# Side-chain changes in a minibinder against a FAS1-like dehydratase domain

An exposed β-strand edge beside a hydrophobic patch poses a mixed chemical problem. A binder must satisfy backbone hydrogen-bonding groups, cover nonpolar side chains and accommodate nearby carboxylates, all in one pose. Our target, a FAS1-like dehydratase domain-containing protein, presents such a site.

Target sequence: MRSDGCRDRCRPGGDGRLREAGRGPGRPHAPLQSGARDVSEGATEPAVSYVTEEVRAFIGRASDTVVAVDEVELGAVRRFAQAIMDGDPNYWDAAAAAASRFGGPVTPPLYPLHAFRRAPETPDPLAAATEDPDYDGAGQGLAGRLGLPPLPLGLKRMLNGGNDVEIYAQARPGDRIQAHSRYLDIYQKEGRSGPLVFVIMETTYETTTGTRLLVSRQTQVWR

Starting minibinder, 82 residues: GSDESFIFLAYRAPVVTLRESPFPPEPEEFTENSAVVTVRDPALTFALAVKFAKRLMEEVDDEEKAKEVLAEIAEKYGGTAV

In silico complex, binder last:
């Protein structure tokens, strides 16, 4: 019987998960502690582990597809573009967009993230997360809206640990966006102020007609 | 002023990769097809990420121009907050 996670905490910095979120925060390597390996570090167990067998069982579980309530609308795109201070006429001006390489209006590249959460208008996403874990699409609220079950971590503070996005295409007015998600990985590291649990949530955004738009791998840091 | 954040951009045709993170990219991620920007004002990170991703996506069909965009970003913003 081979254990993994813990031994694999020695993952070399070159964690082959570069395609997954959490590369920087999560997988470079911590060949340090963990497990029956070199546990002679303390008088007690090395640390409280919040990544239990119950929690690990969530890894790899995919959500059902969730369809955005509204189609991509010019008005919504305009408001989003204004919020990010991007005056590109390709978002609003049909004549300019028709003359562009797009041949018609498009959204800003990261618009699908907005369709399911409101990260761009929040000046401090960490402040929003600490006040309301559901607000910025991190934590359990966005996971619930995307069909993922909440994790039984036993930790209450969540910080946004970054977002790794692969961009394939831009949506257009009239598209309807859908998404499906999964927990890609959940692991624990020891930080200066105690244990940190990293949760990597991967969400794939596409049009209902099958065009892939982007894949987001959001890292949540719990403590 | 507090913690820095990092915008990492990479071009790997036909995909543009964008990462916003409080952590710097791993060394093996650095190629001639990537750039990193350090952002000292977290309120600007998302807007800058969109700006850079858009610039890179404009060249999705032309690898040489995509490399030029990345080089321009690295020269103008590399390691320095905007």
């Amino acid at each position: 019987m081979r254990s993994d996670g813990c031994r694999d905490r020695c993952r070399p910095g070159g964690d082959g998960r570069l395609r997954e979120a959490g590369r920087g925060p999560g997988r470079p390597h911590a060949p340090l502690q963990s497990g029956a390996r070199d546990v002679s570090e303390g008088a007690t167990e090395p640390a409280v582990s919040y990544v239990t067998e119950e929690v690990r069982a969530f890894i790899g579980r995919a959500s059902d597809t969730v369809v955005a309530v509204d189609e991509v609308e010019l008005g919504a795109v305009r408001r989003f573009a204004q919020a990010i201070m991007d005056g590109d006429p390709n978002y609003w001006d049909a004549a300019a967009a028709a003359a562009s390489r797009f041949g018609g209006p498009v959204t800003p590249p990261l618009y699908p993230l907005h369709a399911f959460r409101r990260a761009p208008e929040t000046p401090d996403p960490l402040a929003a997360a600490t006040e309301d874990p559901d607000y910025d699409g991190a934590g359990q609220g966005l996971a619930g809206r995307l069909g993922l079950p909440p994790l039984p971590l036993g930790l209450k503070r969540m910080l946004n640990g970054g977002n790794d996005v692969e961009i394939y295409a831009q949506a257009r007015p009239g598209d309807r966006i859908q998404a499906h998600s999964r927990y890609l990985d959940i692991y624990q590291k020891e930080g200066r102020s105690g244990p940190l649990v990293f949760v990597i949530m991967e969400t794939t955004y596409e049009t209902t007609t099958g065009t892939r738009l982007l894949v987001s791998r959001q890292t949540q840091v719990w403590r | 002023g507090s913690d820095e954040s990092f915008i990492f951009l990479a071009y790997r045709a036909p995909v543009v990769t964008l990462r916003e993170s409080p952590f710097p990219p791993e060394p093996e991620e650095f190629t001639e097809n990537s750039a990193v920007v350090t952002v000292r004002d977290p309120a600007l990170t998302f807007a800058l990420a969109v700006k850079f991703a858009k610039r890179l996506m404009e060249e999705v069909d032309d690898e040489e121009k995509a490399k030029e965009v990345l080089a321009e970003i690295a020269e103008k913003y590399g390691g320095t907050a905007v």

All structures and binding effects here are computed predictions, not experimental findings.

At the start, the binder's second strand pairs with the target's: binder Val16, Leu18 and Glu20 make backbone hydrogen bonds to target Ile167, Val165 and Asn163, respectively. From the binder's first helix, Phe46 and Val50 cover target Ile84 and Leu110, while Lys54 forms salt bridges with target Asp86 and Asp88. Each mutant is made from the running best, initially this design.

## R19K

We begin with the R19K mutant. The predicted verdict is an equivalent binder. Binder Arg19 lies against target Asp164 and forms a salt bridge with it. Lysine keeps the contact but loses the bridge as the pose shifts, suggesting that this particular ion pair is dispensable. Arginine stays.

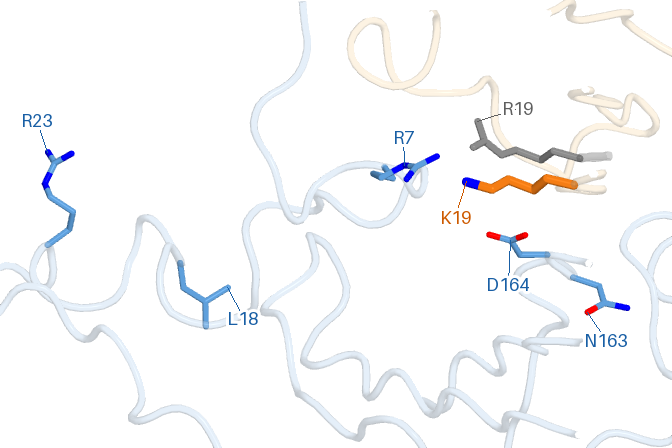
R19K near target Asn163 and Asp164, with the old side chain gray, the new one orange and target residues blue. The close-ups each come from a single predicted structure, whose polar contacts are dashed; some don't hold up in repeat predictions, and the text doesn't count them.

## M57E

Here M57E is examined. Predicted binding is essentially unaffected. On the first helix, binder Met57 touches target Pro109, Ile167 and Gln170. Glutamate retains only Ile167 of these, but adds a hydrogen bond involving backbone with target Arg101. The polar gain may offset the lost packing, and the change is not kept.

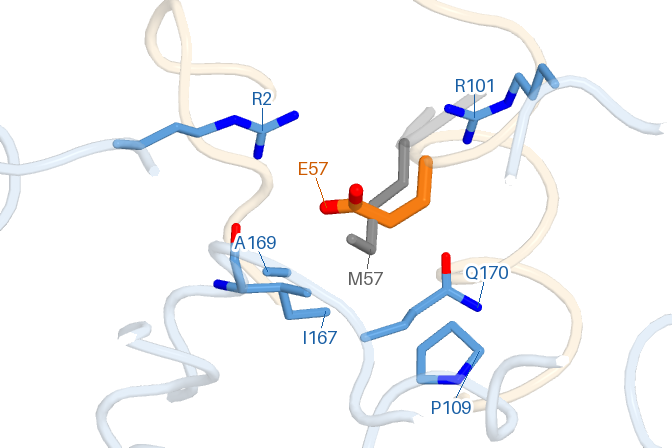
M57E beside target Arg101, Pro109, Ile167 and Gln170.

## E26T

The binder carrying E26T is predicted to outperform the running best by a wide margin. Neither glutamate nor threonine at this loop position holds a steady target contact, so no direct interaction explains the gain.

The pose does shift. Binder Lys54 now packs against and hydrogen-bonds to target Tyr91, binder Glu58 gains a backbone hydrogen bond with target Arg101, and binder Met57 leaves target Gln170. The benefit may come indirectly from this reseating of the helix. E26T is carried forward.

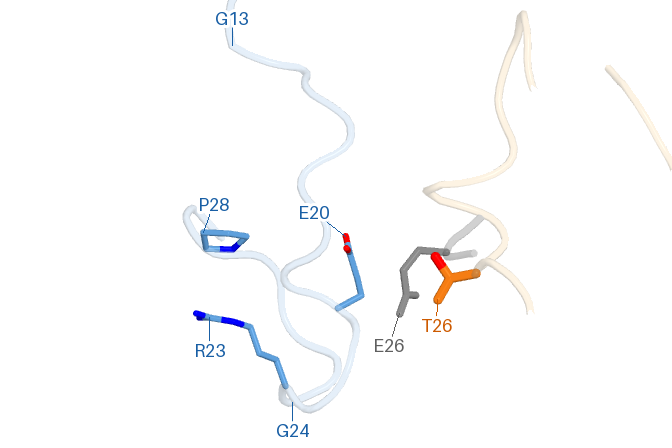
E26T with target Glu20, Arg23, Gly24 and Pro28.

## A53K

Next comes the A53K mutant. The computed verdict is a severely impaired binder. Binder Ala53, on the first helix, rests against target Pro109. With lysine, the complex cannot be placed reliably, so there are no new contacts to interpret. A long, charged side chain probably cannot fit where a methyl group sits. Alanine stays.

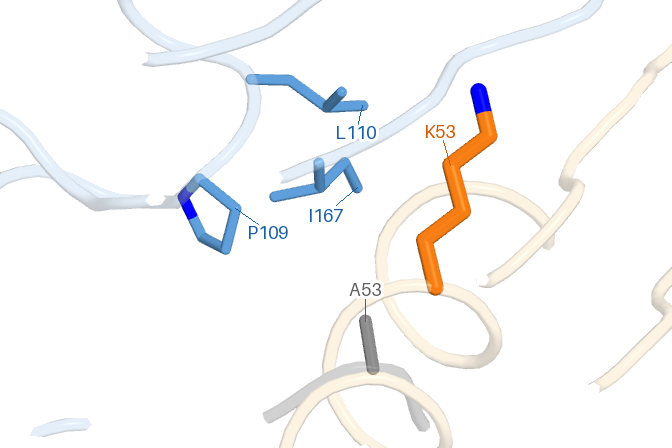
A53K with target Pro109, Leu110 and Ile167.

## E64R

Here we examine E64R, which leaves modelled binding about the same. This position on the binder's second helix has no lasting target contact with either charge. The pose moves and binder Met57 loses target Pro109, at no evident cost. The running best stands.

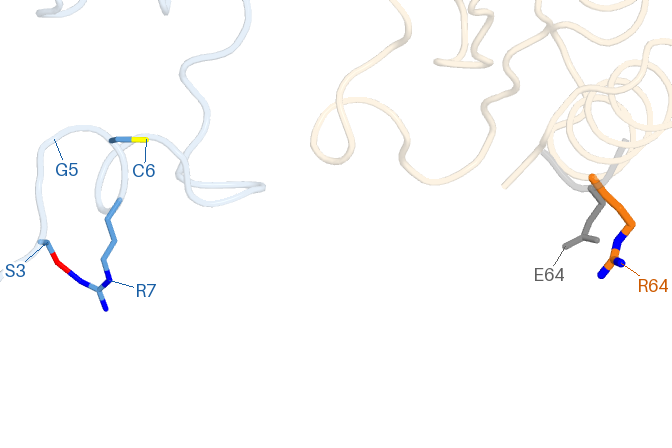
E64R with target Ser3, Gly5, Cys6 and Arg7.

## E64N

With E64N, the binder is expected to match the running best. Asparagine, like glutamate, makes no steady contact here. Binder Val16 stops packing against target Ile167, and binder Glu58 loses its bond to target Arg101. Negative, positive and neutral side chains all fare alike, so the position appears tolerant. Glutamate is retained.

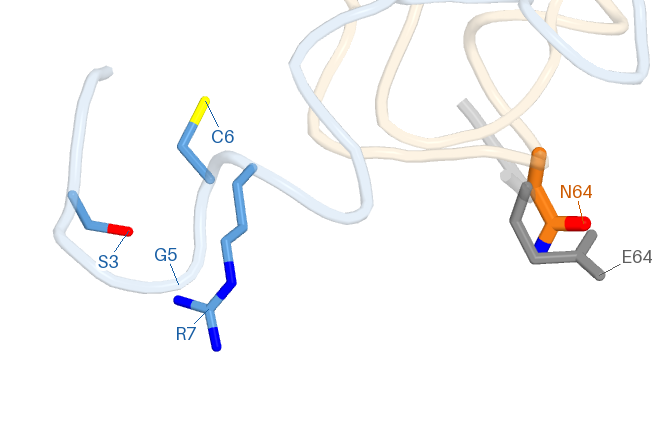
E64N with target Ser3, Gly5, Cys6 and Arg7.

## E29N

For the E29N mutant, the predicted verdict is a greatly impaired binder. Neither side chain at this binder loop position engages the target consistently. The pose shifts and binder Lys54 loses its hydrogen bond to target Tyr91, but the contacts hardly explain so large a drop. The change is discarded.

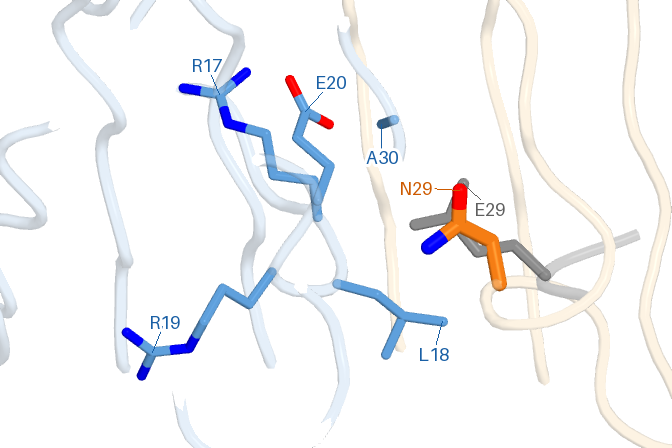
E29N with target Arg17, Leu18, Arg19 and Glu20.

## R19F

Now consider R19F. Predicted binding is diminished by it. Phenylalanine on the binder's strand still touches target Asp164, but cannot form arginine's salt bridge. Lysine also loses that bridge, without penalty in the starting design, so a better inference is that this acidic neighbor suits a flexible, positive side chain more than an aromatic ring. Arginine stays.

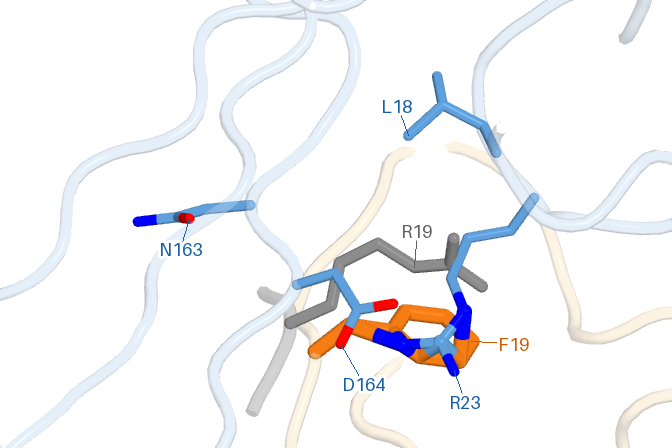
R19F beside target Asn163 and Asp164.

## L18F

The binder carrying L18F is predicted to fall far short of the running best. In that design, binder Leu18 contributes just its backbone hydrogen bond to target Val165. Phenylalanine preserves the bond and adds packing against target Leu110, Val165 and Ile167, while the pose shifts. More contact need not mean better fit: the ring may wedge the surfaces out of alignment. The change is dropped.

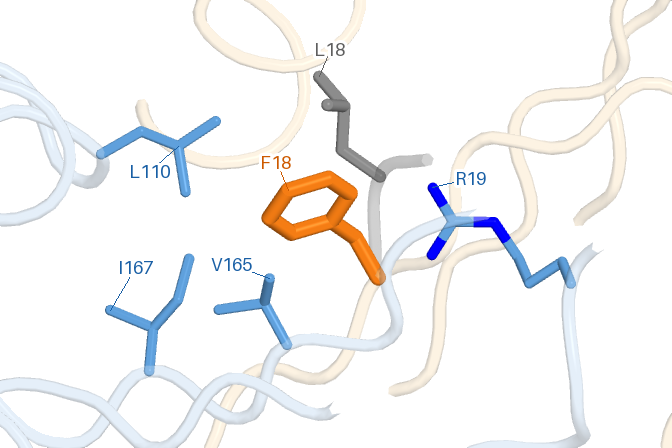
L18F among target Leu110, Val165 and Ile167.

## E58K

Our next mutant is E58K, and the modelled verdict is an impaired binder. On the first helix, binder Glu58 sits near the like charge of target Asp88, but also makes a backbone hydrogen bond with target Arg101 and lies against target Phe102. Lysine only grazes target Asn90 and Arg101, and binder Lys54 loses its hydrogen bond to target Tyr91. These losses plausibly outweigh any relief from repulsion. Glutamate stays.

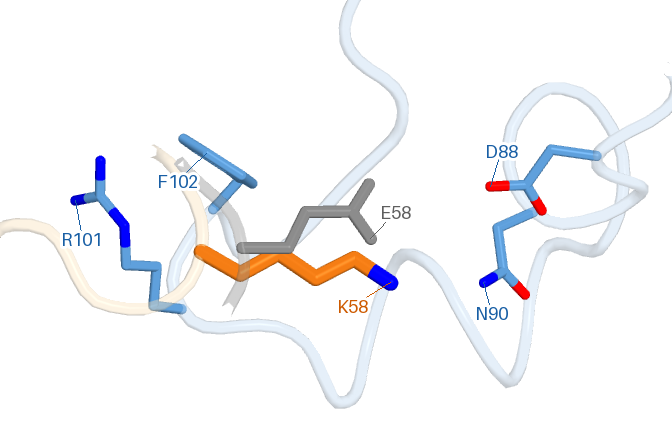
E58K near target Asp88, Asn90, Arg101 and Phe102.

## E63P

Here E63P is examined. Computed binding is weakened. Neither residue at this second-helix position has a stable target contact. Proline restricts the backbone and lacks an amide hydrogen, which might alter the local structure. The pose shifts, again without the hydrogen bond between binder Lys54 and target Tyr91. The change is not kept.

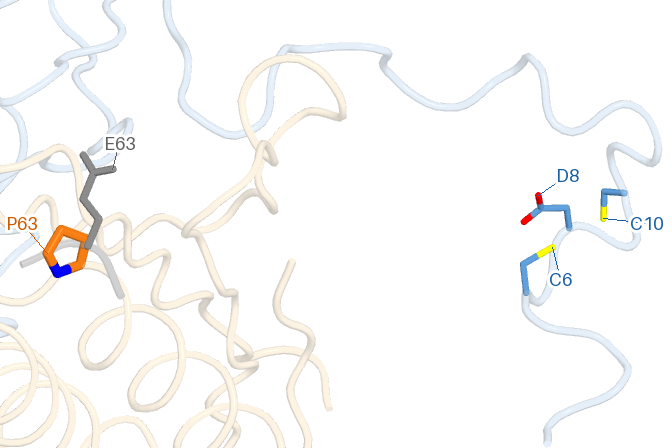
E63P with target Cys6, Asp8 and Cys10.

## S21V

Carrying S21V, the binder is expected to underperform the running best. Binder Ser21, at the end of the pairing strand, brushes target Gly161 and Gly162, whereas valine brushes only Gly162. The pose moves, and binder Lys54 loses its hydrogen bond to target Tyr91. A branched, nonpolar group may sit poorly so near the target's backbone. Serine stays.

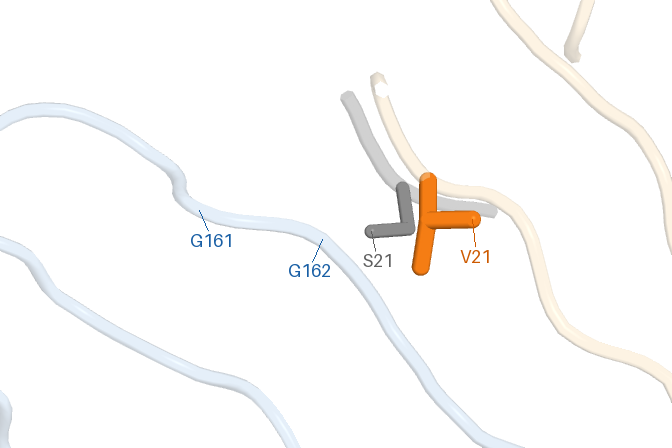
S21V beside target Gly161 and Gly162.

## L18V

For the L18V mutant, the predicted verdict is an improved binder. Valine keeps leucine's backbone hydrogen bond to target Val165 and adds packing against target Leu110, although binder Glu58 loses its bond to target Arg101. Phenylalanine also reaches Leu110, so that contact alone is not the explanation. More likely, compact, β-branched valine suits the strand and fits without crowding. L18V is carried forward alongside E26T.

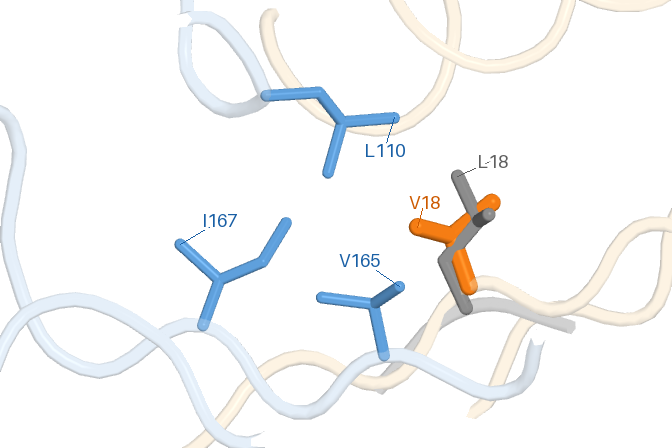
L18V among target Leu110, Val165 and Ile167.

## E20M

Now E20M is examined. Predicted binding is about unchanged. Binder Glu20 pairs with target Asn163 through the backbone, and methionine does the same, which may explain the tolerance. As the pose shifts, binder Met57 regains target Gln170, while binder Val16 and Lys54 lose packing against target Ile167 and Tyr91, respectively. The running best stands.

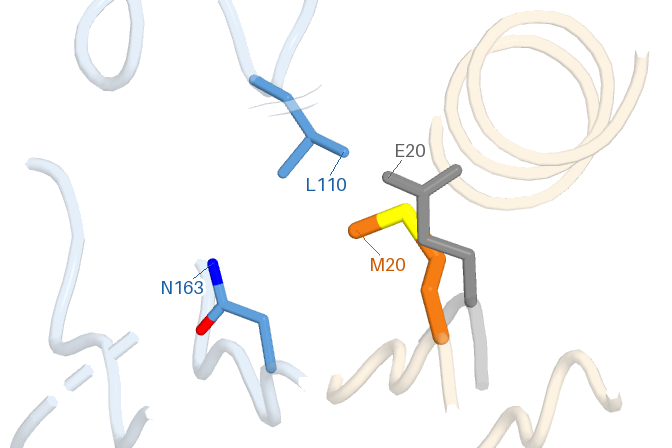
E20M near target Leu110 and Asn163.

## A53M

The binder carrying A53M is predicted to bind far less well than the running best. Binder Ala53 touches only target Pro109, while methionine also reaches target Leu110 and Ile167. However, the pose shifts, and binder Val16, Val18 and Phe46 lose their packing against target Ile167, Leu110 and Phe80, respectively. Since both lysine and neutral methionine fare badly, bulk is the likely problem. Alanine stays.

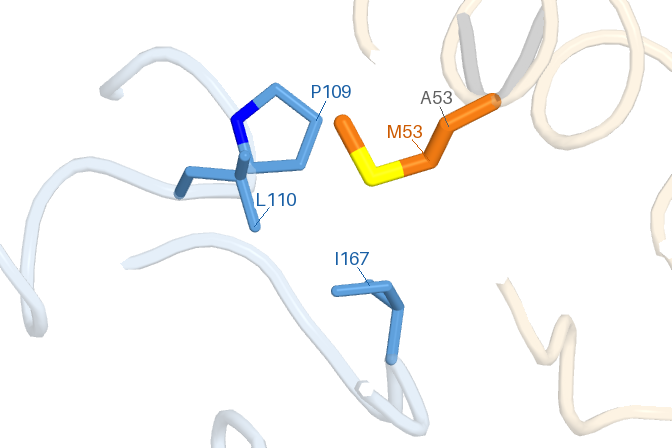
A53M, with the old binder laid onto the new pose, beside target Pro109, Leu110 and Ile167.

## The resulting design

The best design overall carries E26T and L18V. It is predicted to bind far better than the start, and its interface is modelled with confidence.

Final sequence: GSDESFIFLAYRAPVVTVRESPFPPTPEEFTENSAVVTVRDPALTFALAVKFAKRLMEEVDDEEKAKEVLAEIAEKYGGTAV

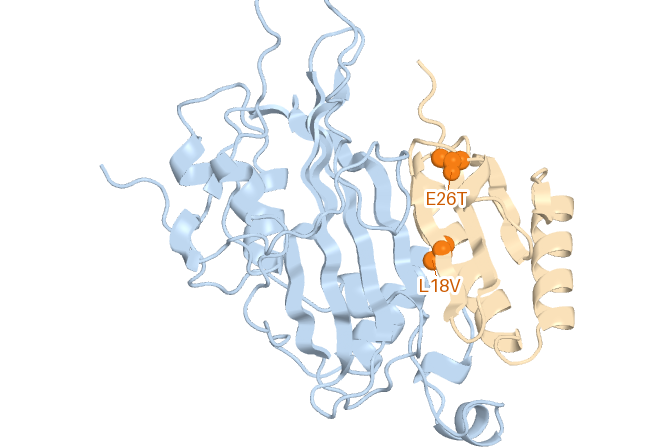
The final complex, with the target pale blue, the binder pale orange and the changed side chains, Thr26 and Val18, as orange spheres.

## What this target wants from a binder

The predictions favor a strand whose positions 16, 18 and 20 pair with the backbone of target Ile167, Val165 and Asn163. Along that binder strand, they prefer compact valine at 18, a positive side chain at 19 beside target Asp164, and serine over valine at 21.

On the binder's helix, the favored design places nonpolar Phe46, Ala47 and Val50 over the patch around target Phe80, Ile84 and Leu110, with Lys54 meeting target Asp86, Asp88 and Tyr91. These roles rest on modelled contacts, since no mutant varies them. Binder position 53 appears to need a small side chain against target Pro109, whereas 20, 57 and 64 tolerate the replacements tried.

The predictions disfavor bulk at binder positions 18 and 53, phenylalanine at 19, lysine at 58 and proline at 63. In the binder's loop, they strongly prefer threonine to glutamate at 26 and glutamate to asparagine at 29, so a position without steady target contacts should not be assumed free to change.